Designing an antibody against an archaeal eL8/eL30 family protein

Target sequence: MKKLTKNLDIMLKTGEALMGSNSVMKRLLTGKAKLVLFTENCPDDIKERVVYYSRLAKTPCHEIKASSLELGSMCKTQYPVSVMAIINQGDSEITELFK

Starting antibody Fv: VH: QVQLQQSGPGLVKPSGTLSLTCAVSGASISEYSDESWVRQSPGRGLEWIGGIVGLEKTYYSPSLKSRVTMSVDQPKNQFSLHLTSVTAADTAVYYCARGEVGNFYWGQGTLVTVSS VL: DIQLTQSPSSLSVSVGDRVTITCRASQAIDLFLAWYQQKPGKAPKLLLYAVDTLQSGVPSRFSGSGSGTDFTLTISSLQPEDFATYYCQHYFYKLFFGGGTKVEIK

Backbone model:
Amino acid sequence: MKKLTKNLDIMLKTGEALMGSNSVMKRLLTGKAKLVLFTENCPDDIKERVVYYSRLAKTPCHEIKASSLELGSMCKTQYPVSVMAIINQGDSEITELFK
Amino acid sequence: QVQLQQSGPGLVKPSGTLSLTCAVSGASISEYSDESWVRQSPGRGLEWIGGIVGLEKTYYSPSLKSRVTMSVDQPKNQFSLHLTSVTAADTAVYYCARGEVGNFYWGQGTLVTVSS
Amino acid sequence: DIQLTQSPSSLSVSVGDRVTITCRASQAIDLFLAWYQQKPGKAPKLLLYAVDTLQSGVPSRFSGSGSGTDFTLTISSLQPEDFATYYCQHYFYKLFFGGGTKVEIK
Repeated sequence: MKKLTKNLDIMLKTGEALMGSNSVMKRLLTGKAKLVLFTENCPDDIKERVVYYSRLAKTPCHEIKASSLELGSMCKTQYPVSVMAIINQGDSEITELFK
Repeated sequence: QVQLQQSGPGLVKPSGTLSLTCAVSGASISEYSDESWVRQSPGRGLEWIGGIVGLEKTYYSPSLKSRVTMSVDQPKNQFSLHLTSVTAADTAVYYCARGEVGNFYWGQGTLVTVSS
Repeated sequence: DIQLTQSPSSLSVSVGDRVTITCRASQAIDLFLAWYQQKPGKAPKLLLYAVDTLQSGVPSRFSGSGSGTDFTLTISSLQPEDFATYYCQHYFYKLFFGGGTKVEIK
């Protein structure tokens, strides 16, 4: 959790991410995401679709031990985030956390 | 570019078995792709027969489940359809298909006629 | 399972007409909706994917829109080669097809 928060901070400062199920799904259609993360409380229907389409996109996809409120807070958003895509990890090691 | 090439007989006797094969070129059949069979009776809409999801699980249309099997030959990069106990109602154009993210590829179609 | 309901089932139209075809899903689907064109004796041809993204080589007179459960294919000015049957499709473990819309010459 502390390593995830640190890497999210670095990634958001030096890289690029998309937040929200619609933005993530649209990016998956092009296959240009590096990593997809979803929260413990991600609605089951969204989680199932994210996992299914991430496989077809050959994009690593992982559940994190956090709520959508916690992920939103880690990303310094004004709203809960249940799904996010890492487009460019920048200087972070965020993709390494999920090997 | 991904291409799907179908092969198999276009004429099958009643109560026989319809057997078709789809060869994939330009991509591999893998855990990252889905393979499907669809048919279309003359003048009618498209009917899903079944699909293989990522080499892991096979789903069949409920109306055909008792008579249909599908398989993959990974070394040959081919997938196949078998439909047993055919009747005239199974006369249709059969298509193989491959699903990738954002896109879907179709074979050329095979008219299969069930006739004595 | 998801059901896709297309309307209308057929249209009688003239060259130059604006054509609108709708597809309604029985439950909300994400952006994974495609539109196909099929001419007699041919396999379906992909026109649009991801609701509104044109496939390479498809004329810009074809466009798509919609979200949630309601989706639309529009042909801004029908050409002679556009007389065909059109299908919407969603893909999630299984294939889900609309019933088709036949666009015929008036």

The target is a ribosomal protein eL8/eL30/eS12/Gadd45 domain-containing protein from unclassified Candidatus Altiarchaeales, possibly just one domain of it. The site is mostly helical. One stretch supplies N22, M25, K26, L28 and L29, and another E48, R49, Y52, Y53, R55, L56 and A57, with G31 and K58 in loops.

Numbering is sequential along each chain. Antibody residues are labelled heavy-chain or light-chain, and unlabelled residues belong to the target. All structures and outcomes here come from computation, not experiment. Each mutant is built on the best design so far, called the template, and compared with it.

The first mutant combines heavy-chain Y32D with light-chain A50M. The tyrosine rests against R55 and K58, and the alanine against L29. With these swaps, the antibody is predicted to bind much worse. No reliable arrangement of the complex emerges, so the contacts cannot tell us which swap is responsible.

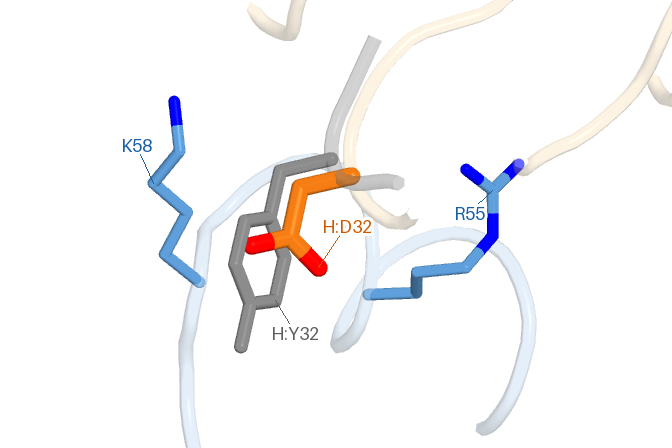
Heavy-chain Y32D beside R55 and K58, with the old side chain gray, the new one orange and target residues blue. Dashes in these pictures mark polar contacts in a single prediction; the text goes by what most predictions agree on, which may be fewer bonds.

Next comes heavy-chain E31V with light-chain Y93F. The glutamate makes a backbone hydrogen bond to R55, while the tyrosine touches E48 and Y52 and makes a backbone hydrogen bond to Y52. Predicted affinity falls sharply. The R55 bond survives, but the phenylalanine keeps only the packing. The lost bond or the two removed polar groups may be the cost, which a new salt bridge from light-chain D30 to R49 does not offset.

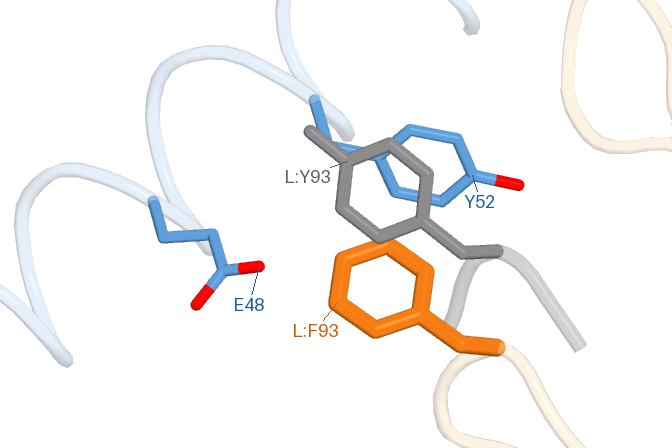
Light-chain Y93F with target E48 and Y52.

In heavy-chain V101L with light-chain Y91M, the original valine contacts L29, L56 and A57, and the tyrosine leans on L56 with a backbone hydrogen bond to Y53. For this mutant, computed affinity declines. Leucine keeps the valine's partners, but methionine loses L56, and light-chain Y93 loses its bond to Y52. An aromatic ring at light-chain 91 may help hold this loop in place.

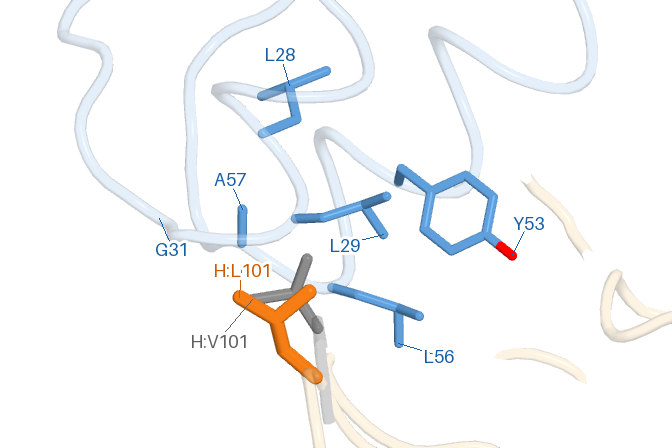
Heavy-chain V101L among target L28, L29, G31, Y53, L56 and A57.

Heavy-chain S33T with light-chain I29T changes the fringe: the serine grazes R55 and L56, and the isoleucine grazes R49. Against the template, modelled binding is weaker. Neither threonine gains a contact, light-chain Y91 loses its bond to Y53, and light-chain Y93 leaves E48. The effect seems indirect, perhaps through loop shape.

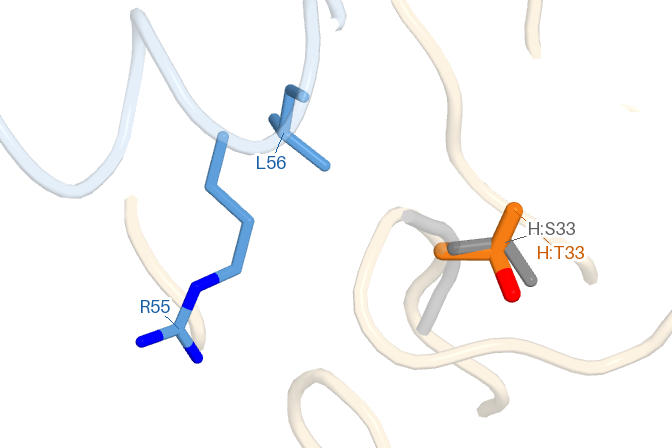
Heavy-chain S33T near target R55 and L56.

Heavy-chain V101I with light-chain Y93P replaces the valine on L29, L56 and A57 and the tyrosine on E48 and Y52. The antibody is expected to bind far worse, and the complex cannot be modelled with confidence. Proline restricts the backbone and lacks an amide hydrogen, which could disturb the bond to Y52, although the isoleucine may also contribute.

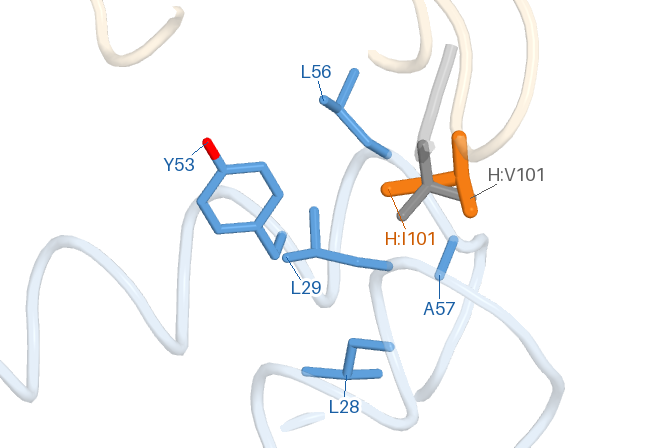
Heavy-chain V101I with target L28, L29, Y53, L56 and A57.

Light-chain Y93P appears again, now with heavy-chain V53I, where the valine only brushes Y52 and R55. Computed affinity moves down. Isoleucine settles against Y52 and a few contacts form elsewhere, but proline gives up both E48 and the hydrogen bond to Y52. This supports the suspicion that proline suits the position poorly.

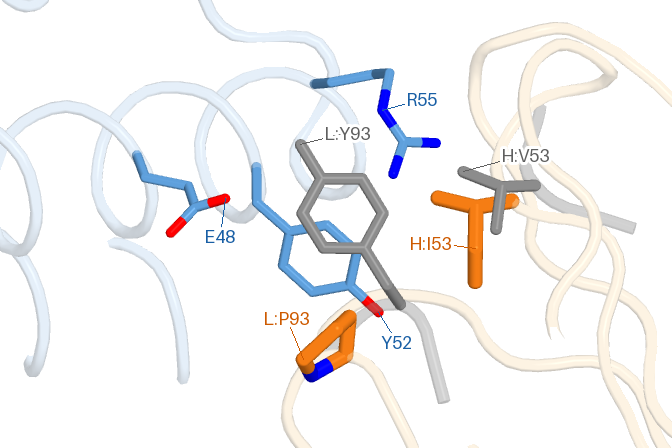
Light-chain Y93P and heavy-chain V53I around target E48, Y52 and R55.

Now consider heavy-chain D34W with light-chain Y91R. The aspartate hydrogen-bonds to Y52 and forms a salt bridge with R55, and the tyrosine engages Y53 and L56. Predicted affinity declines steeply, with no trustworthy structure to inspect. Tryptophan cannot form that salt bridge, and arginine brings charge toward a hydrophobic patch, so either swap could be harmful.

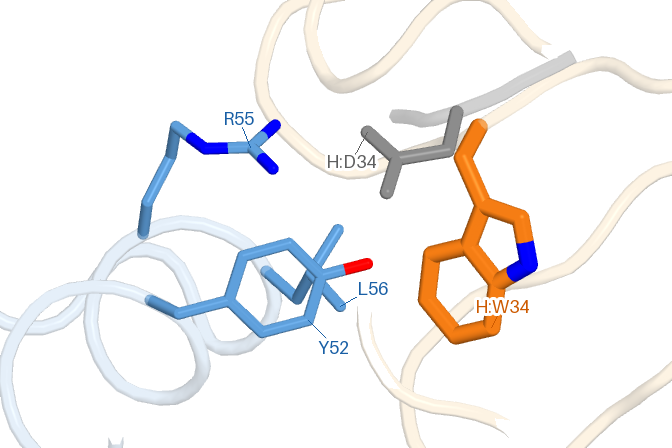
Heavy-chain D34W, laid onto the earlier design's pose, with target Y52, R55 and L56.

Heavy-chain G102L with light-chain Y91F alters a glycine that scarcely reaches L29 and the same tyrosine at Y53 and L56. Compared with the template, predicted binding is stronger, and both swaps are carried forward. Leucine sits against L29, while phenylalanine contacts Y52, Y53 and L56 and retains the backbone bond. Light-chain D30 also pairs with R49, and light-chain L31 reaches L29. Fuller burial of the nonpolar surface is the likely benefit, though we cannot divide the credit.

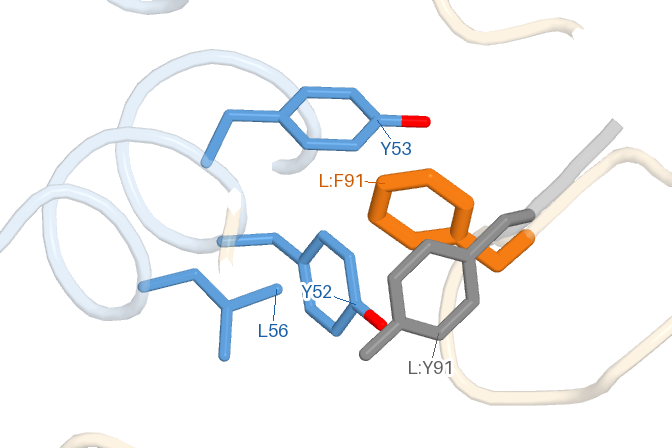
Light-chain Y91F with target Y52, Y53 and L56.

The next mutant is light-chain L31G/T53S. The leucine lies against K26 and L29, and the threonine has no lasting target contact. The antibody is predicted to bind about as well as before, and the template stays. Glycine keeps only a faint touch on L29, serine adds nothing, and heavy-chain L102 picks up T30. Either the lost packing matters little or the new contact compensates.

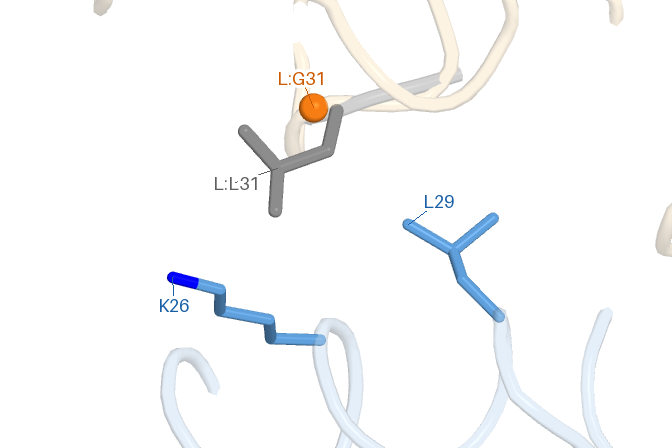
Light-chain L31G beside target K26 and L29.

Light-chain L31T/F92Y changes that leucine again, along with a phenylalanine touching E48, R49, Y52 and Y53. Modelled affinity drops. Threonine retains only K26, and tyrosine gains a hydrogen bond to the R49 backbone but loses E48. Since even glycine was tolerated at light-chain 31, suspicion falls on the added hydroxyl at 92, which may shift a well-seated ring.

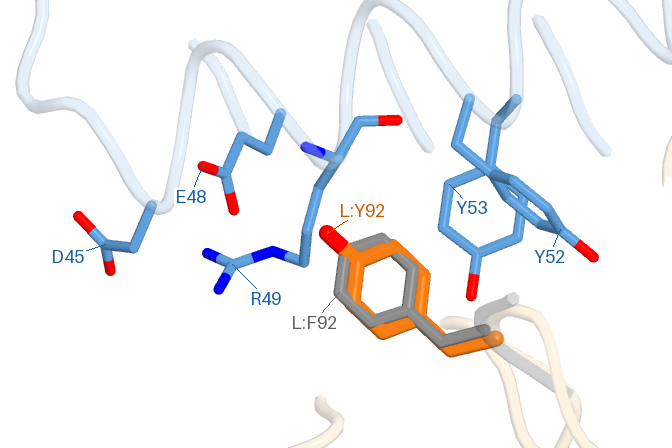
Light-chain F92Y among target D45, E48, R49, Y52 and Y53.

Heavy-chain D34L with light-chain F32Y replaces the aspartate bonded to Y52 and R55 and a phenylalanine nestled against M25, L29 and Y53. For this mutant, expected affinity falls a long way, and the position of the antibody becomes uncertain. Leucine cannot make the aspartate's polar bonds, and a hydroxyl may be hard to accommodate in the phenylalanine's greasy surroundings.

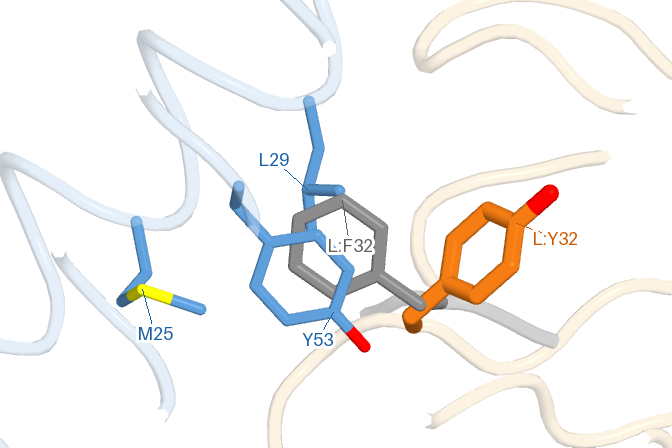
Light-chain F32Y with target M25, L29 and Y53.

In heavy-chain Y32D/G54E, the old tyrosine covers R55 and K58 and the glycine just skims R55. Predicted binding is weaker than the template's. Glutamate forms a salt bridge with R55, but aspartate makes only glancing contacts, and heavy-chain R98 ends up near the like-charged K58. A ring lying along these long basic side chains appears to be worth more than added negative charge.

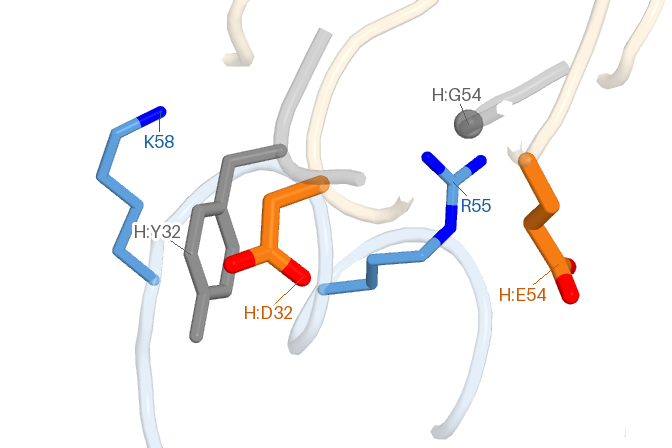
Heavy-chain Y32D/G54E near target R55 and K58.

Heavy-chain G54E is then paired with light-chain F91I, replacing the ring that touches Y52, Y53 and L56. The antibody is computed to bind much worse. The glutamate again bridges to R55, while isoleucine keeps the backbone bond to Y53 but loses all three packing contacts. As with methionine, an aliphatic side chain seems a poor substitute for the ring.

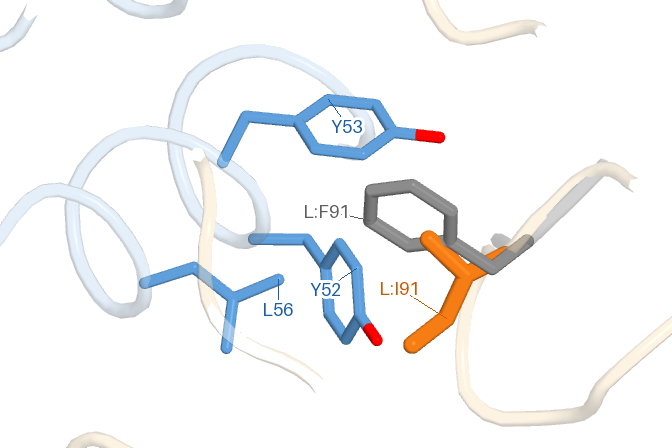
Light-chain F91I with target Y52, Y53 and L56.

Heavy-chain G99I/V101M changes a glycine that hardly meets L56 and the valine, which now contacts L56 and A57. Predicted affinity rises, and this mutant becomes the template. Isoleucine presses against L56, and methionine lies along A57 and K58 with a backbone-to-backbone hydrogen bond to L56. Nearby, heavy-chain E100 pairs with K58, heavy-chain L102 reaches L28, and heavy-chain D34 touches L56. Together the swaps probably fit the loop more closely around the helix end.

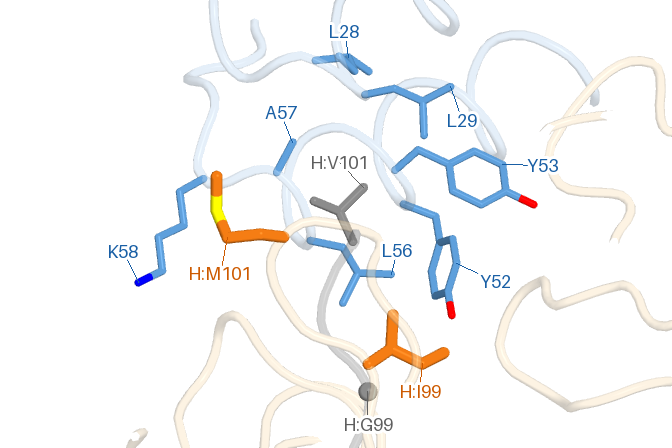
Heavy-chain G99I/V101M with target L28, L29, Y52, Y53, L56, A57 and K58.

Heavy-chain D34S/V53A shortens the aspartate engaging Y52, R55 and L56 and the valine at the edge of Y52 and R55. Computed affinity declines. Both new residues make only slight contact, and heavy-chain I99 loses L56. Heavy-chain E56 forms a salt bridge with R55, but this apparently cannot replace an aspartate that holds R55 and Y52 at once.

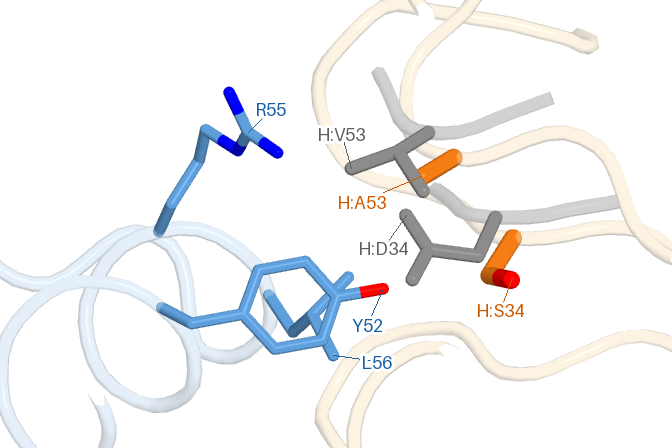
Heavy-chain D34S/V53A near target Y52, R55 and L56.

Heavy-chain Y32N/I99Y replaces the tyrosine on R55 and K58 and the isoleucine on L56. Relative to the template, expected binding is weaker. Asparagine hydrogen-bonds to the R55 backbone and keeps K58, and the new tyrosine still meets L56. However, heavy-chain L102 loses Y53, L56 and A57, suggesting that the bulkier residue at 99 displaces the loop. The missing ring at 32 may also matter.

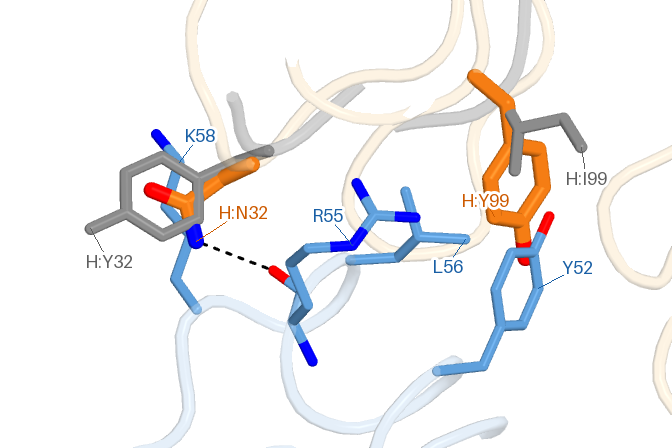
Heavy-chain Y32N/I99Y with target Y52, R55, L56 and K58.

Heavy-chain V53E with light-chain F32W changes the valine bordering Y52 and R55 and the phenylalanine on M25, L29 and Y53. The antibody is predicted to bind worse. Glutamate bridges to R55, but tryptophan loses M25, as does light-chain L31, and heavy-chain L102 loses Y53. The larger ring probably disrupts the surrounding packing.

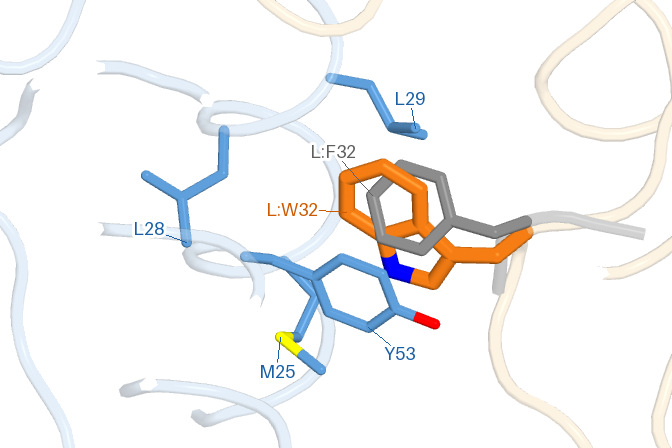
Light-chain F32W among target M25, L28, L29 and Y53.

Heavy-chain S33N with light-chain Y93R replaces the serine grazing R55 and L56 and the tyrosine that touches and hydrogen-bonds to Y52. Modelled affinity moves up, and both swaps are kept. Asparagine remains peripheral, whereas arginine preserves both Y52 interactions and adds a salt bridge with E48. Light-chain D30 gains a hydrogen bond to Y53, although heavy-chain E100 loses K58 and light-chain F91 loses L56. The new charge pair is the likeliest explanation, but arginine was not tested alone.

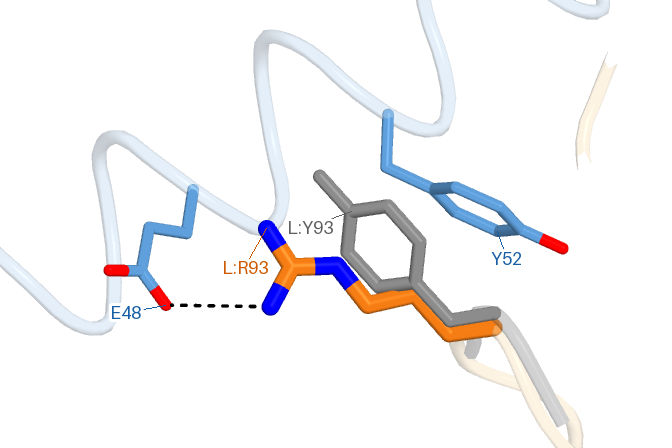
Light-chain Y93R with target E48 and Y52.

The best design overall carries heavy-chain S33N/G99I/V101M/G102L and light-chain Y91F/Y93R. Its interface is modelled with confidence, and it is predicted to bind far better than the starting antibody.

Final sequence: VH: QVQLQQSGPGLVKPSGTLSLTCAVSGASISEYNDESWVRQSPGRGLEWIGGIVGLEKTYYSPSLKSRVTMSVDQPKNQFSLHLTSVTAADTAVYYCARIEMLNFYWGQGTLVTVSS VL: DIQLTQSPSSLSVSVGDRVTITCRASQAIDLFLAWYQQKPGKAPKLLLYAVDTLQSGVPSRFSGSGSGTDFTLTISSLQPEDFATYYCQHFFRKLFFGGGTKVEIK

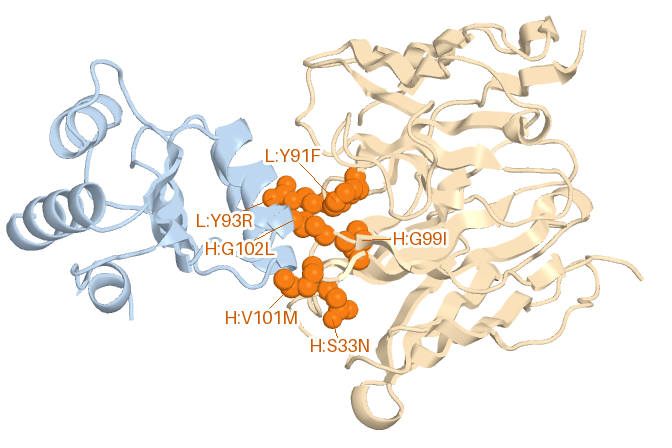
The final complex, with the target pale blue, the antibody pale orange and side chains that differ from the start as orange spheres.

For this target, the predictions favor close nonpolar packing over M25, L28, L29, Y52, Y53, L56 and A57. Heavy-chain I99, M101 and L102 supply aliphatic side chains, and light-chain positions 32, 91 and 92 do best with phenylalanine. Around this core they favor specific polar partners: heavy-chain D34 for Y52 and R55, light-chain D30 for R49, and light-chain R93 for E48, with its backbone bond to Y52 intact. Heavy-chain 32 does best with a tyrosine lying along R55 and K58, while light-chain 31 appears more forgiving.

The predictions argue against replacing heavy-chain D34, placing proline at light-chain 93, removing the ring at light-chain 91, or enlarging the phenylalanines at light-chain 32 and 92. Extra salt bridges to R55 never made up for contacts lost elsewhere. Because every mutant carries two swaps, these preferences are firmest where several mutants agree.